Tuning a minibinder against a BspA family surface protein

How can a small helical protein grip a surface made of loops, where oily side chains lie among acidic groups and exposed backbone? Covering nonpolar surface is generally favorable, but polar groups that lose their water need new partners. This is the problem facing a 91-residue minibinder at a site on a bacterial BspA family leucine-rich repeat surface protein. All structures and outcomes here are computed predictions, untested by experiment.

Target sequence: MADNNRGVKMRDNKYVPETKEELKALVNDDAINLGDIDTSKITDMSKLFNATNRVDFSGIETWDVSHVKDMSYMFSDSSPFNHPIDSWDVSMVENMAGMFEDSAFNQPLEKWNVKNAENC

Starting binder sequence: NRKREEEEAKTPEGRERQRERRKRRREKAIKIIRNQLEQKRETVRKEAKKKGKKATREDLLAGLLAKIPLLRMAFGTAIDVEELILEVLAQ

Computed backbone of the complex, before any changes:
């Protein structure tokens, strides 16, 4: 295993998780910068940072979330998280229930197109 | 934490503590939602000013109402976002 990071493949110096479980293992490792993760294959990010103790969210703004369908409770009970993510393309997301519930998140979301999520 | 909440619900003191936690969470969510609405109000005003206009009450209301789906979904469904919109509009 060339990368030794829970068997997650590497491409262009980024981890390329193929499952939610692989992605979750990476984000729970505080030594891994979130910007070193290629999220383009992930469609389910539900509860990914629920109740997280991670404090450094640098690079998360660069995530490709354009294929994500489920972000429910993604940052629920995540008081450390308050990083700008207005740049995310969330137009394909169908479930945002509780995404920021019990969090301290307070950044602009003016660019977000939530049309696919608002009917749920 | 689910088991702890179930254990707490078995006593009056536990149920009271649960009510207080829900109240604090609700108050925090209200503050965040109000701030999001205030930011939207200022965005609507700035956009009108760029066009040489003063934002009308109708423009402000329409902008604030457009935030309802996101705010309810993402921050919690128990909050009366319409009431908060009226408060922010009255400022």
């Amino acid at each position: 295993m060339a990368d030794n990071n829970r068997g997650v493949k590497m491409r262009d110096n980024k981890y390329v998780p193929e499952t939610k479980e692989e992605l979750k293992a990476l984000v729970n490792d505080d030594a891994i910068n979130l910007g070193d993760i290629d999220t383009s294959k992930i469609t389910d990010m539900s509860k990914l940072f629920n109740a997280t103790n991670r404090v450094d969210f640098s690079g998360i703004e660069t995530w490709d979330v354009s294929h994500v369908k489920d972000m429910s409770y993604m940052f629920s009970d995540s008081s450390p998280f308050n990083h700008p993510i207005d740049s995310w393309d969330v137009s394909m997301v169908e479930n945002m229930a509780g995404m920021f519930e019990d969090s301290a998140f307070n950044q602009p979301l003016e660019k977000w197109n939530v049309k696919n999520a608002e009917n749920c | 934490n689910r088991k702890r909440e179930e254990e707490e619900a078995k006593t009056p003191e536990g149920r009271e503590r649960q009510r207080e936690r829900r109240k604090r969470r609700r108050e925090k969510a209200i503050k965040i939602i109000r701030n999001q609405l205030e930011q939207k109000r200022e965005t609507v005003r700035k956009e009108a000013k760029k066009k040489g206009k003063k934002a009308t009450r109708e423009d402000l209301l329409a902008g604030l109402l457009a935030k309802i789906p996101l705010l309810r979904m993402a921050f919690g469904t128990a909050i009366d976002v319409e009431e908060l919109i009226l408060e922010v509009l009255a400022q």

Each trial makes one mutation in the working design, the best binder so far.

What happens with M73K, in the binder's third helix?

Prediction: Binding is expected to be weaker, so Met73 stays. Methionine rests against target Ala117 and forms a backbone hydrogen bond with target Gly98. The lysine variant cannot be placed reliably, so the cost of putting a charge here is only an inference.

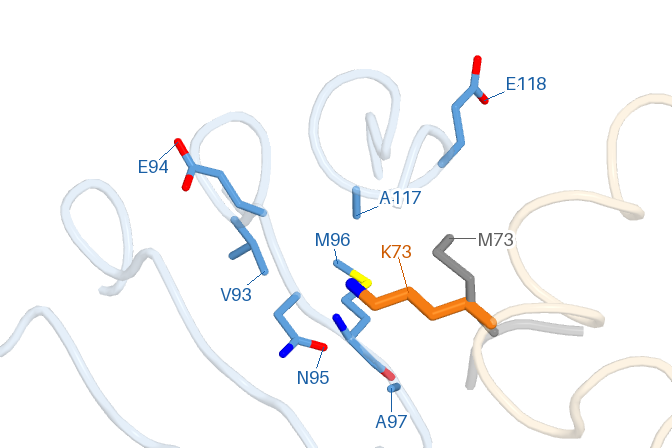
M73K laid onto the earlier design's pose, with the old side chain gray, the new one orange, and target residues including Met96, Ala117 and Glu118 blue. Dashes in these pictures mark polar contacts in a single prediction; a bond that most other predictions lack is treated as absent in the text.

How does F75M, on the same helix, fare?

Prediction: It ranks worse and is dropped. Binder Phe75 lies against target Phe100, while the methionine variant has no dependable bound structure. An aromatic ring may suit this neighbor better than a flexible chain.

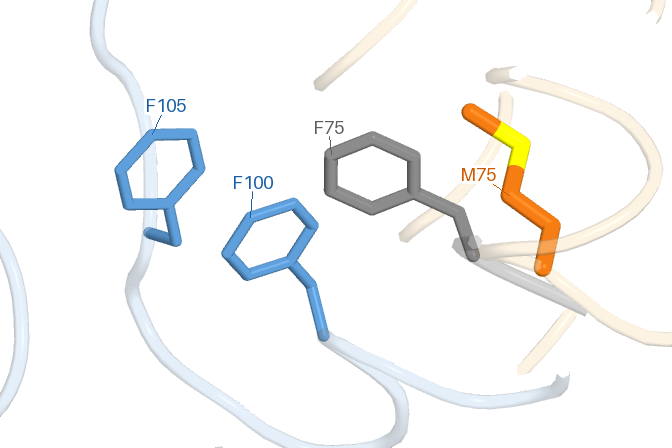
F75M beside target Phe100 and Phe105.

What about F75W?

Prediction: This mutation is expected to enhance affinity greatly, and it enters the working design. Where phenylalanine meets only target Phe100, tryptophan also reaches target Phe105 and Leu109. Its larger ring system probably covers this hydrophobic patch more fully.

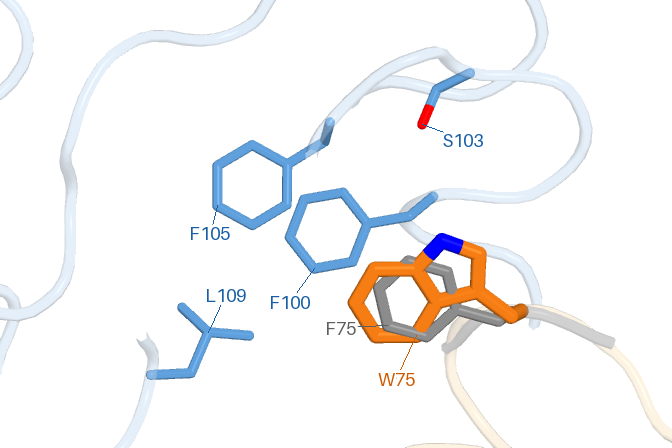
F75W with target Phe100, Ser103, Phe105 and Leu109.

What does R25W do in the second helix?

Prediction: Modelled binding is far weaker, and Arg25 is retained. The arginine lies against target Asp102 and forms a salt bridge with it. Tryptophan cannot supply that charge pairing, a plausible cause, although the variant's placement is uncertain.

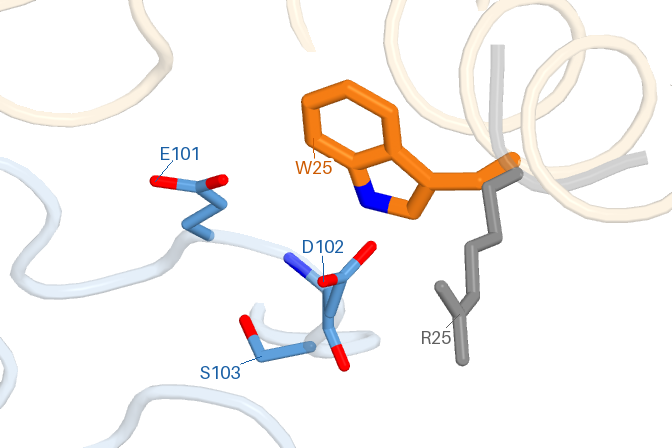
R25W near target Glu101, Asp102 and Ser103.

How does K67L, in the third helix, compare?

Prediction: It is expected to hurt and is set aside. Binder Lys67 forms a salt bridge with target Glu110. Leucine still touches the glutamate, but nonpolar contact seems a poor substitute for an opposite charge.

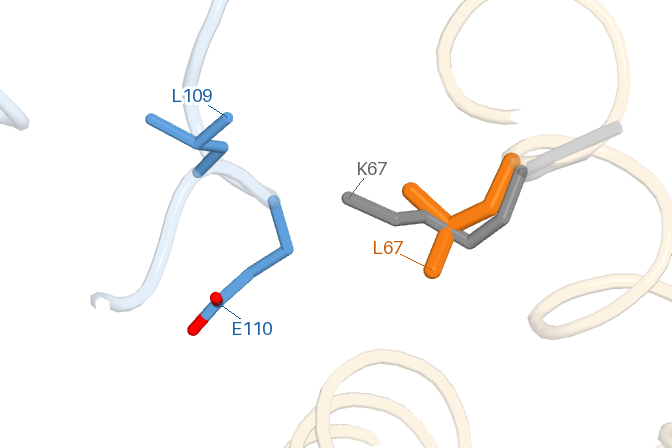
K67L beside target Leu109 and Glu110.

What follows from M73H?

Prediction: The variant ranks far worse, so methionine remains. In the working design, Met73 contacts target Val114, Ala117 and Glu118. Histidine keeps the backbone bond to target Gly98 but shifts to target Cys120, touching it and hydrogen bonding to its backbone. Elsewhere, binder Leu70 gains target Trp112, while binder Ile32 loses target Ala104. The new contacts apparently fail to repay the lost packing.

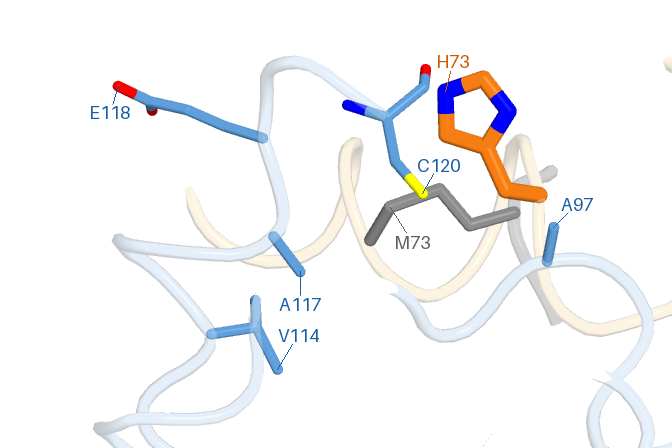
M73H among target Val114, Ala117, Glu118 and Cys120.

And M73R?

Prediction: It is expected to reduce affinity sharply and is discarded. No trustworthy structure shows what replaces methionine's contacts. As with lysine, a charged tip may be unwelcome in this partly nonpolar spot, despite target Glu118 nearby.

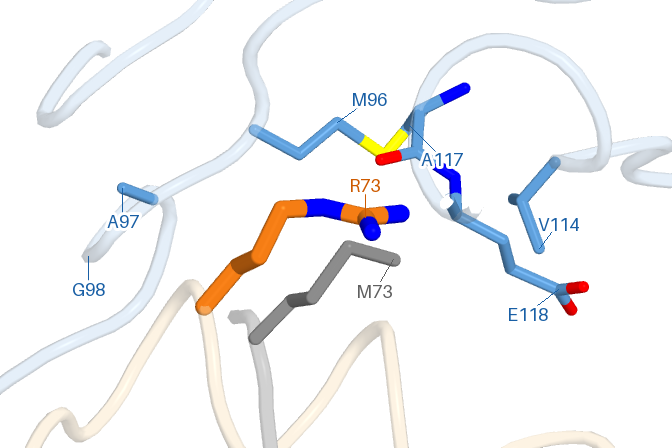
M73R laid onto the earlier design's pose, near target Met96, Val114, Ala117 and Glu118.

Where does M73V stand?

Prediction: It ranks worse than the working design, which is unchanged. Valine preserves the bond to target Gly98 but trades methionine's packing partners for target Met96 and Cys120. Binder Leu70 picks up target Trp112, and binder Ala74 loses its backbone bond to target Glu101. Being nonpolar seems insufficient here without methionine's reach and shape.

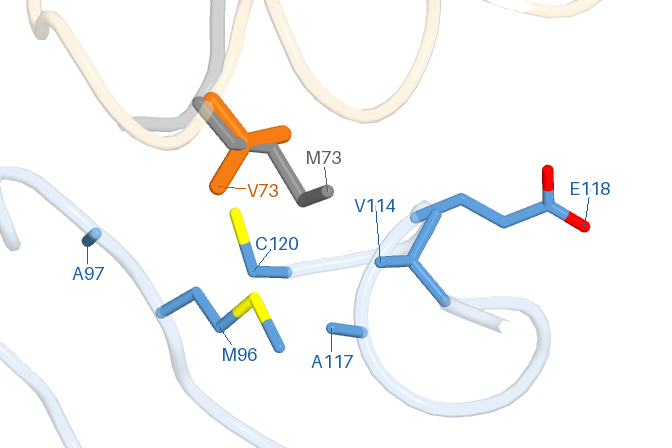
M73V with target Met96, Val114, Ala117 and Cys120.

What is the effect of K67N?

Prediction: Asparagine is predicted to impair binding severely, so Lys67 stays. The salt bridge to target Glu110 disappears, and the new side chain finds no lasting partner. Binder Thr43 gains a hydrogen bond to that glutamate, but binder Met73 loses contact with target Glu118. Together with leucine, this suggests a need for a long, positive side chain.

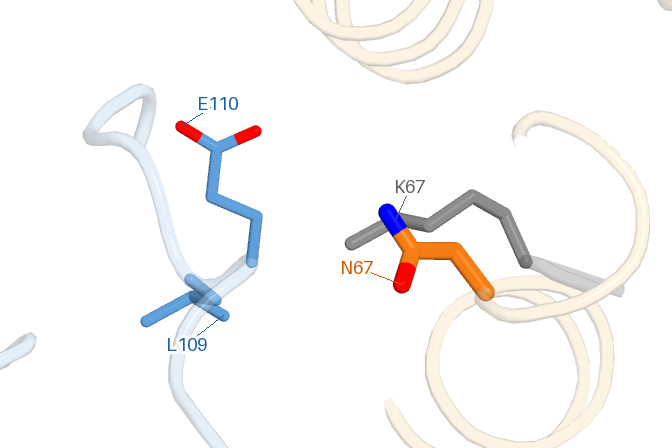
K67N near target Leu109 and Glu110.

How does the second helix respond to I32R?

Prediction: Computed binding is weaker, and the mutation is left out. Like isoleucine, arginine touches target Ala104 and Asn106, and it adds a hydrogen bond to the Ala104 backbone. These contacts alone do not explain the decline.

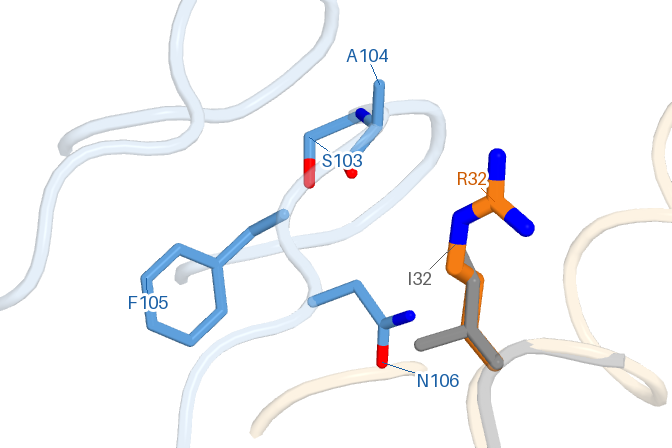
I32R beside target Ala104, Phe105 and Asn106.

What does Q36H change, a turn further along?

Prediction: It is expected to reduce affinity, so Gln36 is kept. Glutamine hydrogen bonds to target Asn106 and the backbone of target Gln107, whereas histidine only grazes this loop. The stiffer ring may be unable to position its polar atoms as the amide does.

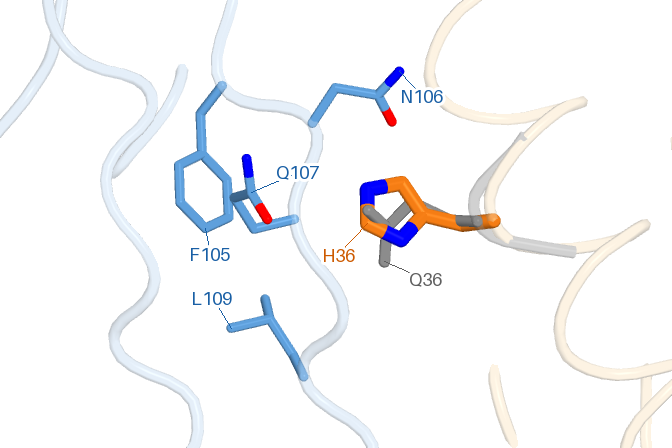
Q36H with target Phe105, Asn106 and Gln107.

How does K28R, also in the second helix, turn out?

Prediction: It ranks about the same, and Lys28 remains. Lysine just brushes target Ser103, while arginine settles against target Ala104. The charge is conserved, and the added contact seems to matter little.

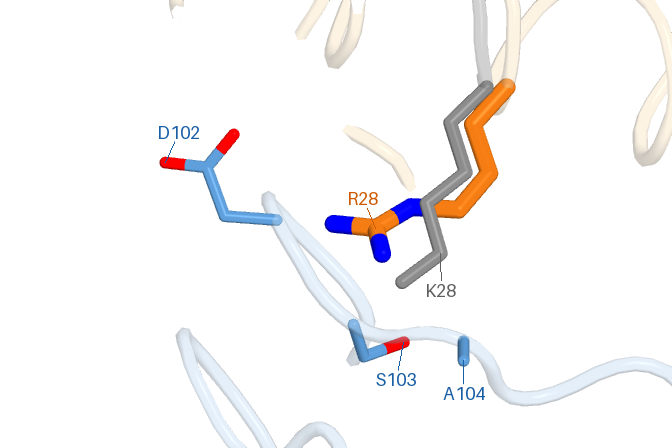
K28R near target Asp102, Ser103 and Ala104.

What comes of I32L?

Prediction: Leucine is expected to help, and it joins Trp75 in the working design. Both isomers contact target Ala104 and Asn106, so the partners do not account for the gain. Leucine's different branching may fit better, or its greater preference for helices may steady the binder.

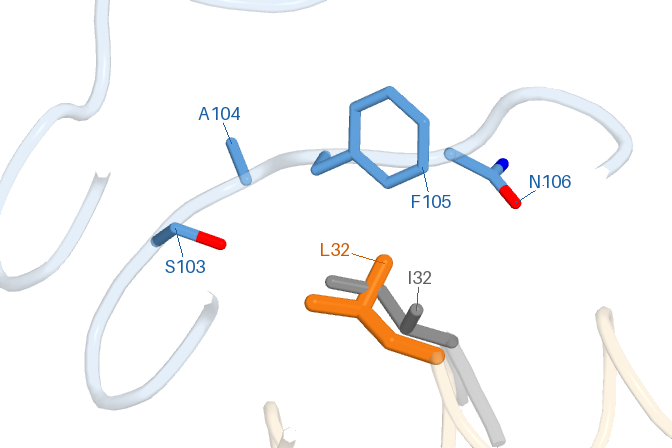
I32L beside target Ala104, Phe105 and Asn106.

What does M73F bring?

Prediction: It is predicted to impair binding and is not adopted. Phenylalanine holds the backbone bond to target Gly98 but leaves target Ala117 and Glu118 for Cys120. Binder Arg25 gains packing and a salt bridge with target Asp102, while binder Lys67 swaps its bridge to target Glu110 for a hydrogen bond to the target Leu109 backbone. Binder Leu32 and Ala74 lose their packing against target Ala104 and Phe100, respectively. The rigid ring may shift the whole interface.

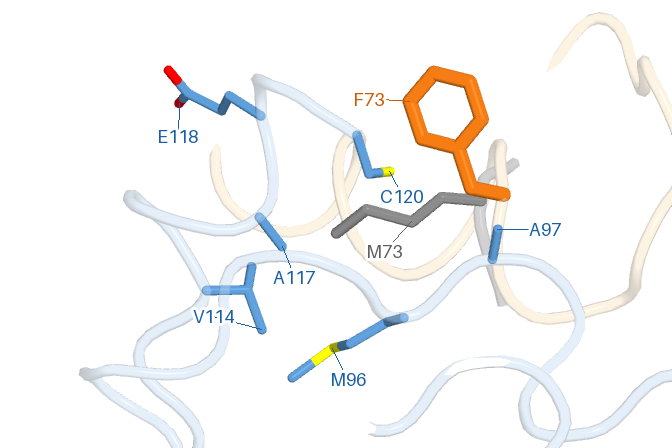
M73F among target Met96, Ala117, Glu118 and Cys120.

How does K40N, in the second helix, perform?

Prediction: It ranks worse, leaving Lys40 in place. Lysine lies along target Glu110 and forms a salt bridge with it. The shorter, neutral asparagine scarcely reaches that residue, which probably explains the loss.

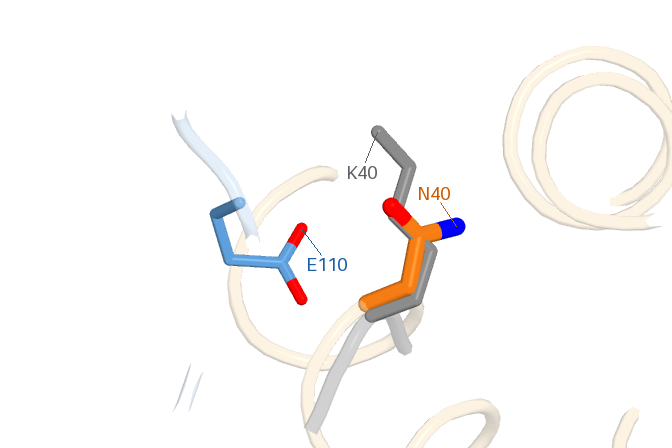
K40N with target Glu110.

What happens next door with Q39Y?

Prediction: Tyrosine is predicted to improve binding and is carried forward. Glutamine contacts only target Pro108. Tyrosine keeps that contact, adds target Gln107, and hydrogen bonds to both the side chain and backbone of target Asn106. Binder Asn35 also gains packing against that asparagine, although binder Trp75 loses target Leu109. A ring tipped with a hydroxyl seems well matched to a loop offering both packing surface and polar partners.

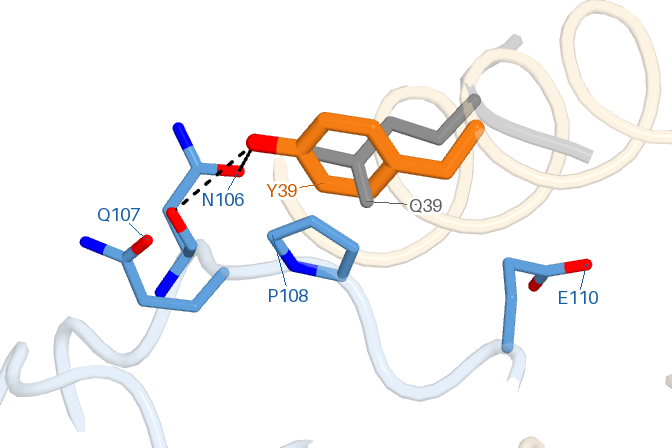
Q39Y near target Asn106, Gln107, Pro108 and Glu110.

The best design overall is I32L+Q39Y+F75W. It ranks far better than the start, and its interface is modelled with confidence.

Final binder sequence: NRKREEEEAKTPEGRERQRERRKRRREKAIKLIRNQLEYKRETVRKEAKKKGKKATREDLLAGLLAKIPLLRMAWGTAIDVEELILEVLAQ

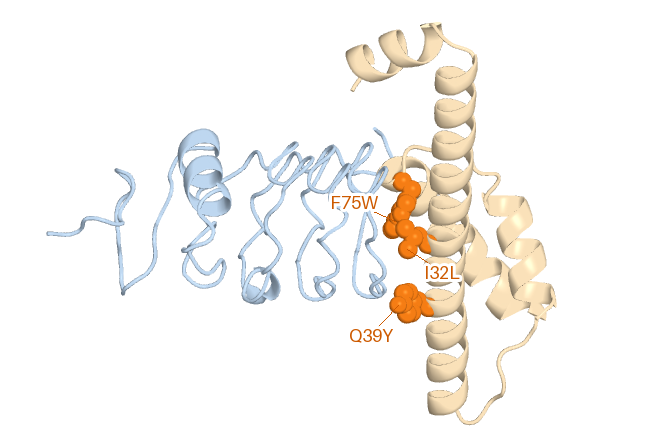
The final complex, with the target pale blue, the binder pale orange and the side chains that differ from the start as orange spheres.

What does this target want from a binder? On the third helix, the predictions favor a large aromatic residue, Trp75, against target Phe100 and Phe105, and a flexible, nonpolar Met73 against target Met96, Val114, Ala117 and Glu118. Binder Leu70 covers target Leu109 and Val114, while the backbone of binder Met73 and Ala74 hydrogen bonds to the target stretch from Gly98 to Glu101.

On the second helix, they favor Leu32 for packing, Gln36 for hydrogen bonding and Tyr39 for both, along the target loop from Ala104 to Pro108. They also favor long, positive side chains opposite two acids: binder Arg25 at target Asp102, and binder Lys40 and Lys67 at target Glu110. They argue against neutralizing those charges, placing methionine at binder position 75, arginine at 32 or histidine at 36, and replacing Met73 with a charged, short branched or ring-bearing residue.